# A nanobody against an Arm DNA-binding domain-containing protein

The target is an Arm DNA-binding domain-containing protein from Gammaproteobacteria.

Target sequence: MQKSFRFTNSSIKALPANTDTKSTELEVSDTEVIGLKCLSGRTGNKRFLLRYTFHGTKKSISIGRFPEIDVGTARQIARRHKEAIALGNDPKAERDNYRAMPTLSEFFHLTYVPFIKRHKKS

Starting nanobody, numbered sequentially along the chain: QWQLVESGGGLVQAGGSLRLSCTASGFTGSIWLIGWYRQTAGNEREWVAFIWRDGGISYADSVKGRFTISRDNAKNTVYLQMNSLKPEDTAVYYCATFSRGRSYAISWGQGTPVTVSS

Backbone model:
Amino acid sequence: MQKSFRFTNSSIKALPANTDTKSTELEVSDTEVIGLKCLSGRTGNKRFLLRYTFHGTKKSISIGRFPEIDVGTARQIARRHKEAIALGNDPKAERDNYRAMPTLSEFFHLTYVPFIKRHKKS
Amino acid sequence: QWQLVESGGGLVQAGGSLRLSCTASGFTGSIWLIGWYRQTAGNEREWVAFIWRDGGISYADSVKGRFTISRDNAKNTVYLQMNSLKPEDTAVYYCATFSRGRSYAISWGQGTPVTVSS
Repeated sequence: MQKSFRFTNSSIKALPANTDTKSTELEVSDTEVIGLKCLSGRTGNKRFLLRYTFHGTKKSISIGRFPEIDVGTARQIARRHKEAIALGNDPKAERDNYRAMPTLSEFFHLTYVPFIKRHKKS
Repeated sequence: QWQLVESGGGLVQAGGSLRLSCTASGFTGSIWLIGWYRQTAGNEREWVAFIWRDGGISYADSVKGRFTISRDNAKNTVYLQMNSLKPEDTAVYYCATFSRGRSYAISWGQGTPVTVSS
């Protein structure tokens, strides 16, 4: 089976369940967005993640499950993470530090609780 | 209780324009983006355009240069301006929010049909 190819919704939908007893998931790589992976489990459940390197350390961040997250969505999320990485920000560390994503009001009106109050223990 | 309500769909000739609206109300959860998807019969819903929390905008290649996503904060509304419409743009258009918690989840509107005649 080819493990690196240009992802499409059809090719990801057709990705077989993992039957290999030596691994928990079948992993394939997108050729369009480097680092974007799709993992297929024993039941054929499929999920996306981004594998990346940050300051010399290999890391990954989960994106979501197919088909709720289609290939186009997965790519855009992966690109947003790669933009953050290029600017020196670790998207996994940022996710781990968030208490909540913005509410609808905060989305439209940009109301924000100061972030430093949540990190005062350092 | 939250709702996404789409409007502005209809029948239009090729080369024409439509503006879709998505009005959001009642959300109490986390929202990372609001955007548009479309679905043709027998196919998966596909991404069209996103507007992200930080104001960033993303478009699918098939609509770049023809579609414009925007928001009106006073009206809690996201718009999709669709210009230079083609018959292949015929679909049911869905507004969606994308929440980010333990896993990503998408919440959908009811859909608004768009038909582009040749």

All structures and binding effects described here are computed predictions, not measurements.

## The CDR loops and the target's hydrophobic surfaces

Does L33T+Y104N in the binder sacrifice binding strength? Yes, predicted strength falls sharply, and the complex cannot be modelled reliably. In the starting design, CDR1's L33 grazes target F107 and CDR3's Y104 rests against target I63. Smaller, polar replacements probably cover these hydrophobic residues poorly. The starting design remains the parent, the best so far and the base for the next variant.

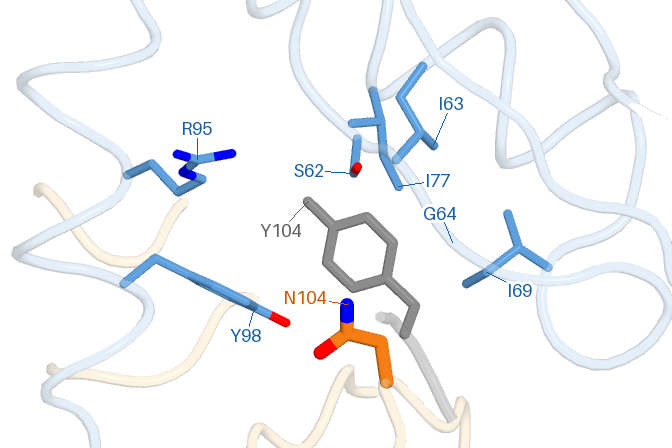
Y104N near target I63, I69 and I77, with the old side chain gray, the new one orange and target residues blue. Only one of the repeated predictions is pictured each time, with dashes for its possible hydrogen bonds; a bond that most other predictions lack is treated as absent in the text.

Does the I31Q+F50E variant represent an improvement in binding? No, it is a large predicted regression, with no dependable placement on the target. The parent's I31 lies against target L104 and F107, and its F50 against target T73 and Q76. An amide and a carboxylate may be too costly to bury there.

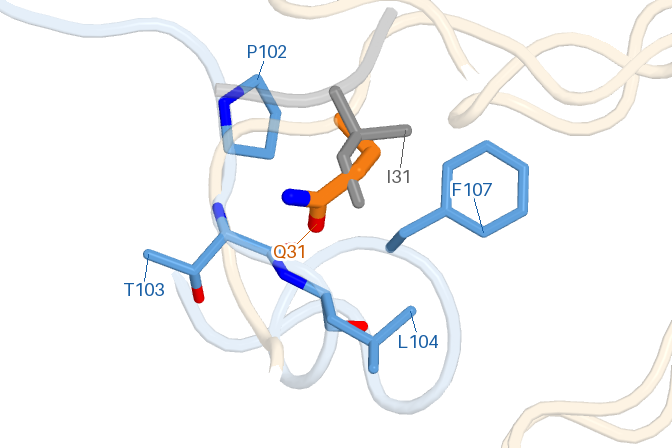
I31Q, overlaid on the parent's pose, beside target L104 and F107.

Assuming L33W+G56E+S58D were built, would it beat the parent? Probably not; it is predicted to fall far short. The original residues only brush target F107, R80 and Q76, respectively. Such light contacts do not explain the loss, and the variant gives no trustworthy structure to inspect.

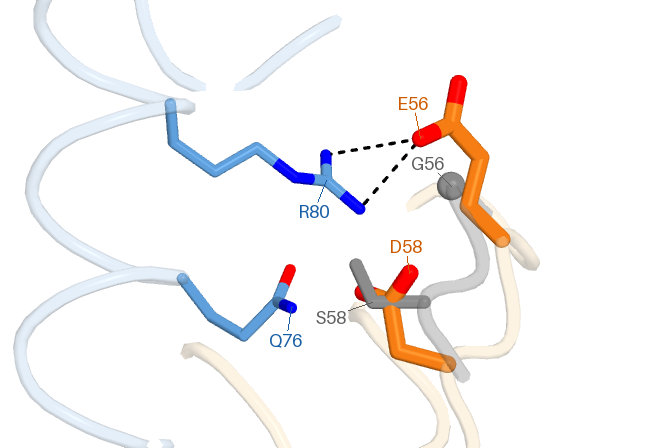
G56E+S58D beside target Q76 and R80.

How would I31T+R53S change the interaction with the target? It is predicted to strengthen it, so this variant becomes the parent. Binder position 31 lets go of target L104 and F107, while position 53 gives up a hydrogen bond to target Y98 and packing against target P102 and F107. The framework's N73 and N76 also lose hydrogen bonds to target H109. Neither new residue keeps a steady contact, leaving the gain unexplained.

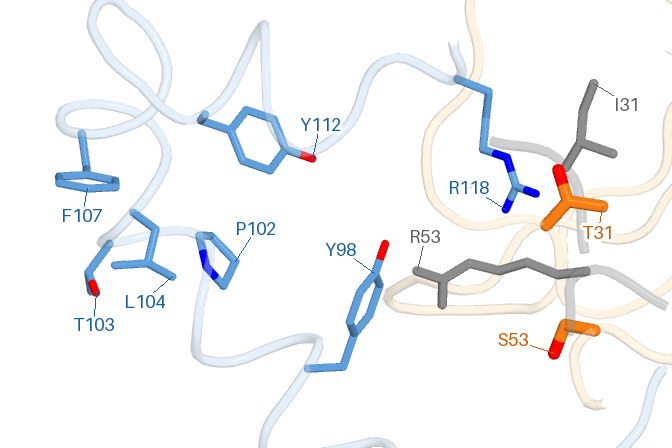
I31T+R53S near target Y98, P102, L104 and F107.

Is the interaction likely to be reinforced by T31E+G56R? No, it is predicted to be badly undermined, and no reliable binding mode emerges. The parent's T31 has no lasting contact, but its G56 skims target R80. An arginine there could repel R80 or strain a CDR2 turn suited to glycine, though T31E may share the blame.

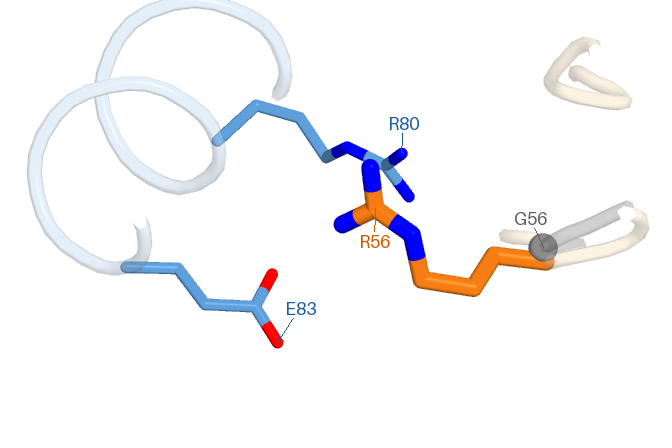
G56R, overlaid on the parent's pose, near target R80 and E83.

## CDR1 and CDR3 around target I63, I69 and I77

Would F27Y+W32Y+F98N outcompete the parent for the target? No, it is expected to lose. The binder's F98 sits against target I69, T73 and I77, whereas N98 holds none of them. The binder shifts, with Y27 reaching target L104 and Y32 keeping target I77 but trading H81 for M101. Uncovering the largely hydrophobic patch plausibly outweighs these additions.

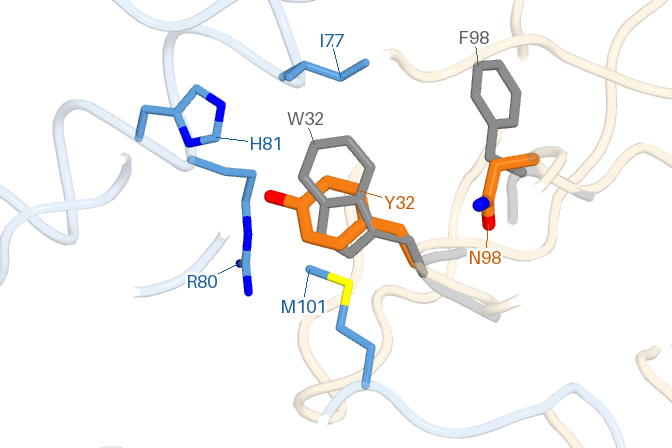
W32Y+F98N near target I77, H81 and M101, with the parent overlaid on the new pose.

Does R100L+Y104W sacrifice binding strength? Yes, modelled strength drops. Binder L100 loses the arginine's packing against target Y98. Binder W104 still meets target I63 but lacks the tyrosine's hydrogen bond to target H81, and the backbone hydrogen bond between framework W47 and target D70 disappears. The greasier side chains seem to offer nothing in return.

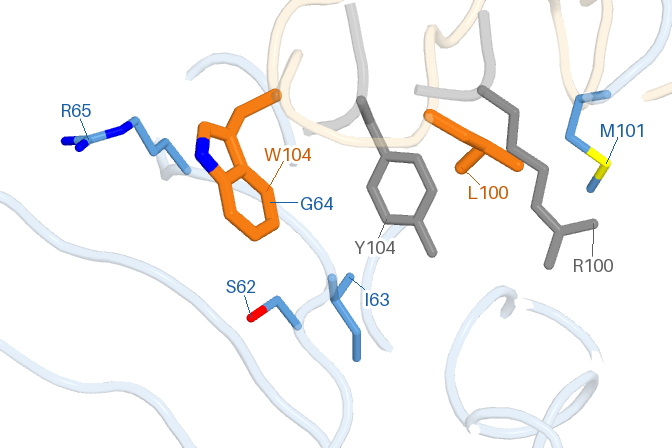
R100L+Y104W near target S62, I63 and M101, with the parent overlaid on the new pose.

Does G29S+S103G+I106V represent an improvement? No, the prediction is a regression. The binder's I106 spans target E68 and I69, but the shorter valine reaches only E68. Binder S29 merely grazes target P102, T103 and L104, and binder position 103 stays unengaged. Lost cover on I69, or a floppier CDR3 with glycine, could be responsible.

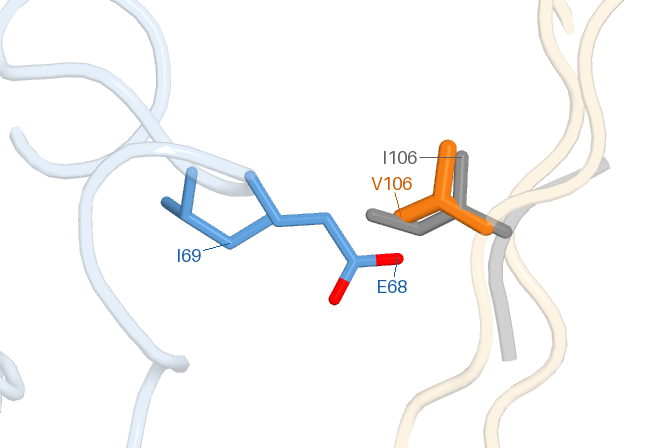
I106V beside target E68 and I69, with the parent overlaid on the new pose.

If T31I+W32L+A105R were built, would it beat the parent? Probably not; they are predicted to be about even, so the parent stays. Binder I31 regains target L104 and F107 and adds a backbone hydrogen bond to target P102, while R105 forms a salt bridge with target E68. However, binder L32 keeps target I77 without H81, framework E44 swaps its salt bridge with target K13 for a hydrogen bond to N9, and framework W47 loses its bond to target D70. Gains and losses appear to cancel.

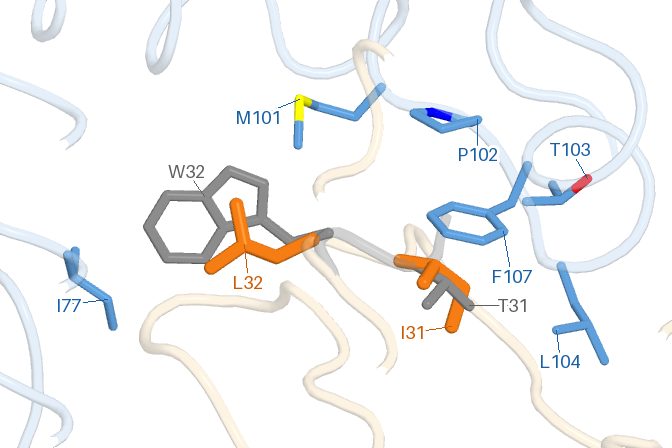
T31I+W32L near target I77, P102, L104 and F107, with the parent overlaid on the new pose.

How would L33A+S53R+F98P change the interaction? It is predicted to weaken it severely, leaving no credible pose. Of the three binder residues replaced, only F98 steadily touches the target, at I69, T73 and I77. Proline lacks that ring's reach and constrains the backbone, making it the likeliest culprit.

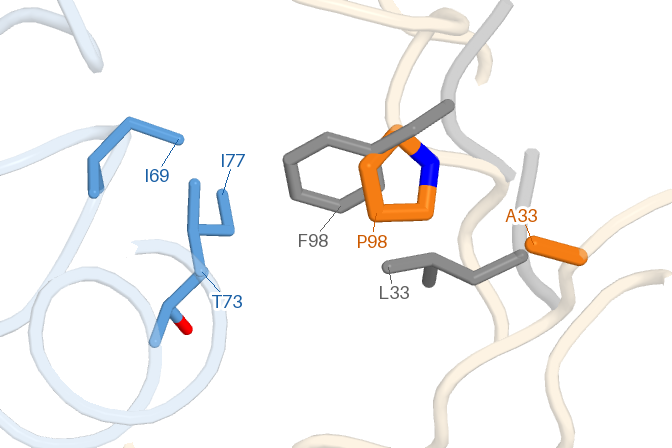
L33A+F98P, overlaid on the parent's pose, beside target I69, T73 and I77.

Is the interaction likely to be reinforced by W32L+L33F+F98Y? Yes, it is predicted to be reinforced, and this variant becomes the parent. In a shifted pose, binder L32 only skims target I77 and H81, while F33 settles against target T73 and I77. Binder Y98 retains target I69 and I77 and adds a hydrogen bond to the backbone of target I63. Two rings on this patch, one with a polar anchor, plausibly outweigh the hydrogen bonds lost to target D70 and H81.

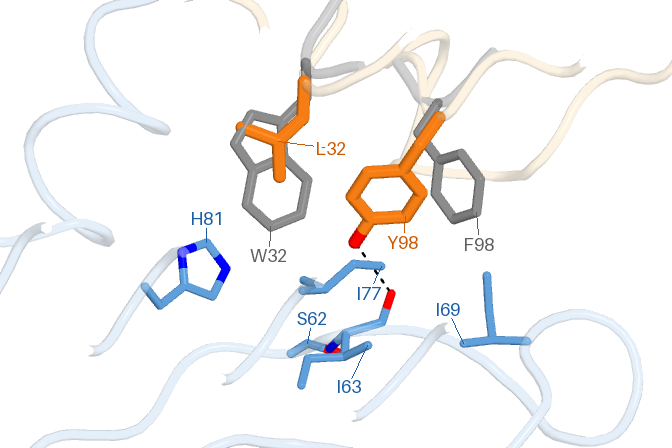
W32L+F98Y near target I63, I69, I77 and H81, with the previous parent overlaid on the new pose.

Would L32I+S53L+Y98I outcompete this parent? No, it is expected to lose. Binder I98 cannot make the hydrogen bond to target I63 and hardly reaches I69 and I77. The pose moves, I32 drifts toward target M101 and F107, and F33 leaves target T73. New packing of binder L53 against target P102 and F107 apparently fails to compensate.

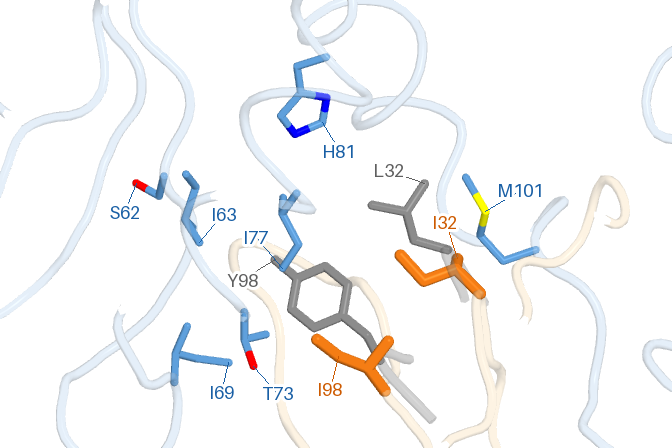
L32I+Y98I near target I63, I69, I77 and M101.

## CDR2 at target R80, and the edge of CDR1

Does T28I+W52V+Y98M sacrifice binding strength? Yes, the predicted loss is large, and the binder's placement becomes uncertain. The parent's W52 stretches across target Q76, I77 and R80, a span valine is unlikely to cover. Methionine also removes the hydroxyl that binder Y98 offers target I63. Either could matter more than changing T28, which only brushes target M101.

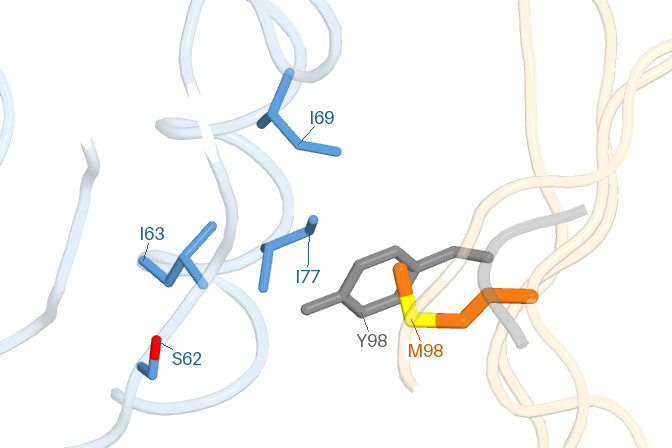
Binder Y98M, overlaid on the parent's pose, beside target I63, I69 and I77.

Does T28M+W52R represent an improvement? No, it is a steep computed regression, with no convincing complex. This time binder Y98 is intact, which points more firmly at W52, although T28 changes too. Arginine would replace a broad aromatic face with a positive charge beside target R80.

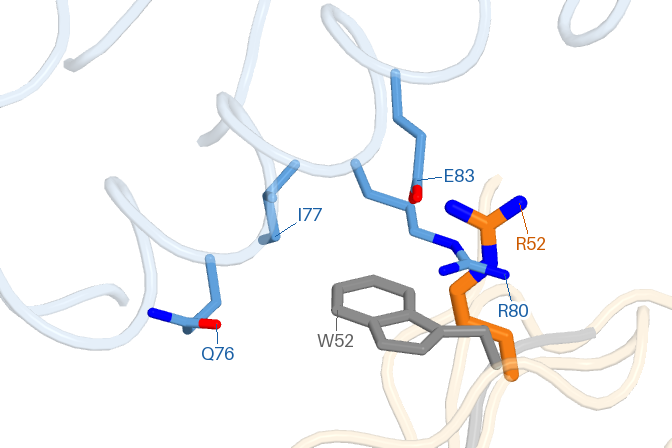
W52R, overlaid on the parent's pose, beside target Q76, I77 and R80.

Assuming F27E+G29A+D54N were built, would it beat the parent? Probably not; its predicted binding is far weaker. Binder D54 forms a salt bridge with target R80, whereas neutral N54 only grazes target A100 and M101 in a shifted pose. Neither E27 nor A29 holds the target. The lost charge pair is a plausible cause, though the CDR1 substitutions could also reshape their loop.

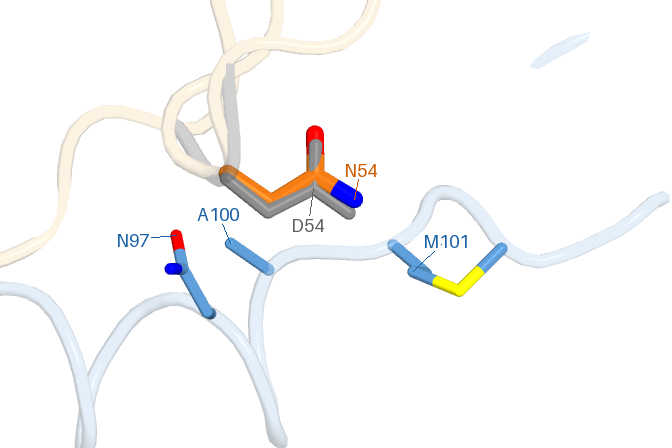
D54N near target N97, A100 and M101, with the parent overlaid on the new pose.

## The target surface from S62 to I77

How would F33L+I106L change the interaction? It is expected to weaken it. Binder L106 still lies against target I69, but L33 loses the phenylalanine's hold on target T73 and I77. This suggests that position 33 needs the reach of a ring as well as hydrophobicity.

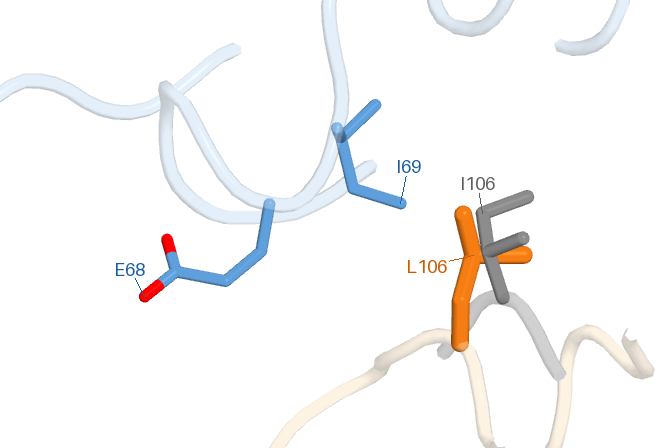
I106L beside target E68 and I69.

Is the interaction likely to be reinforced by F33M+Y98H+Y104H? No, the prediction has it undermined. Binder M33 keeps target I77 but loses T73, H98 only skims target I69 and T73, and I106 leaves target I69. Binder H104 takes over the hydrogen bond to target I63's backbone and packs against I63 and G64, so that bond seems insufficient once the surrounding packing thins.

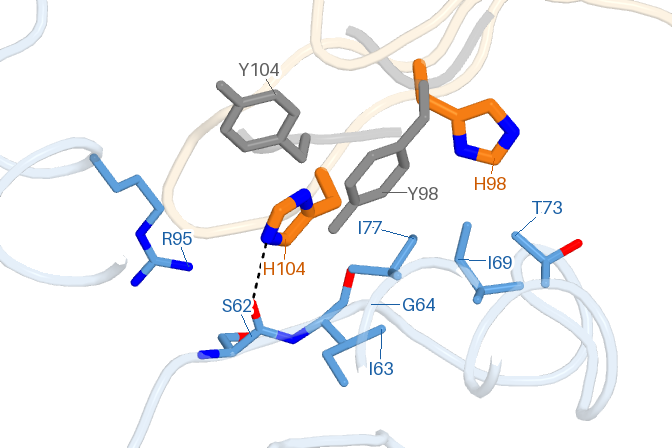
Binder Y98H+Y104H near target I63, G64, I69 and T73.

Would S30N+S58T+A105R outcompete the parent? Yes, it is predicted to, and it becomes the new parent. Binder N30 rests against target Y98 and T58 brushes target Q76, much as the serines do. The new contacts are binder R105 against target E68 and binder Y104 against target S62. Arginine plausibly suits the acidic E68, but no salt bridge appears here, and no variant isolates its contribution.

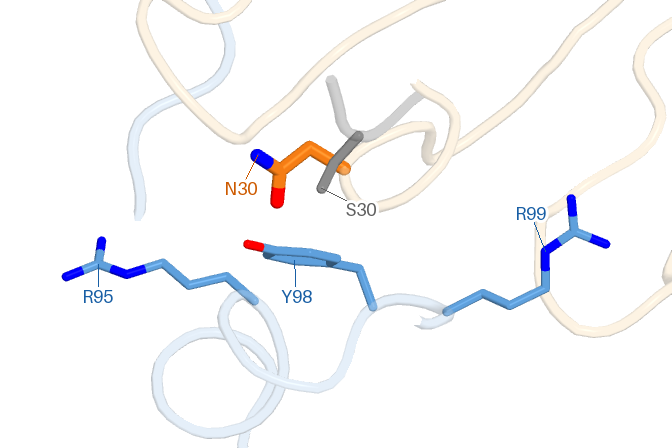
S30N near target R95, Y98 and R99.

Does L32W+Y98L sacrifice binding strength? Yes, computed strength declines. Binder W32 gains packing against target I77, R80 and H81, but L98 keeps only target I77, losing I69 and both the packing and hydrogen bond at I63. Binder F33 also slips off target I77. Extra bulk at position 32 apparently cannot replace the tyrosine.

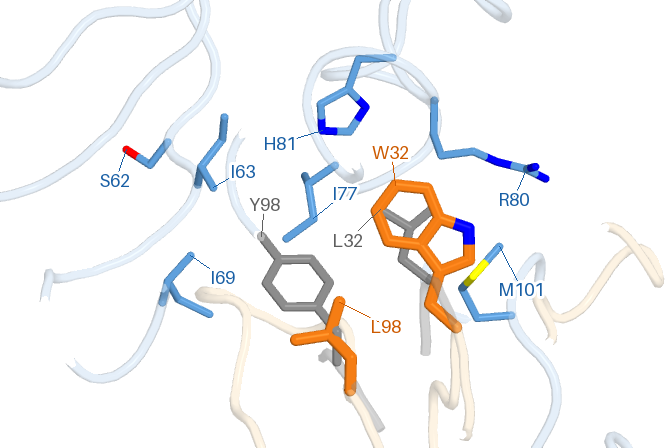
Binder L32W+Y98L near target I63, I69, I77, R80 and H81.

## The interface as a whole

The best design carries S30N+I31T+W32L+L33F+R53S+S58T+F98Y+A105R. It is predicted to bind far better than the starting nanobody, with a confidently modelled interface.

Its sequence: QWQLVESGGGLVQAGGSLRLSCTASGFTGNTLFIGWYRQTAGNEREWVAFIWSDGGITYADSVKGRFTISRDNAKNTVYLQMNSLKPEDTAVYYCATYSRGRSYRISWGQGTPVTVSS

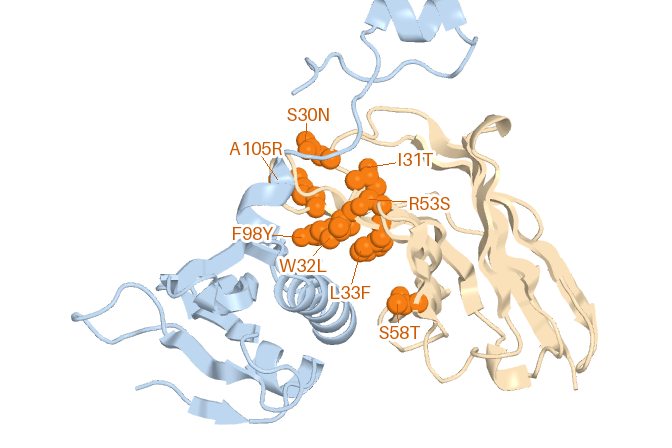
The final complex, with the target pale blue, the binder pale orange and side chains that differ from the start as orange spheres.

What does this target want from a binder? The predictions favor aromatic cover over target I63, I69, T73 and I77, supplied by binder F33 and Y98, with the tyrosine also bonding to I63's backbone. In CDR2, they favor the broad ring of W52 and the negative charge of D54 at target R80. Binder Y37, W47 and F50 complete the contact along target G72, T73 and Q76, while a long hydrophobic I106 and a basic R105 suit target I69 and E68.

The predictions disfavor replacing the rings at binder positions 33, 52 and 98 with smaller or nonaromatic side chains, neutralizing D54, or putting either charge at G56. Added contacts around target P102, L104 and F107 bring no evident benefit. Because every variant combines substitutions, these preferences for individual positions remain inferences.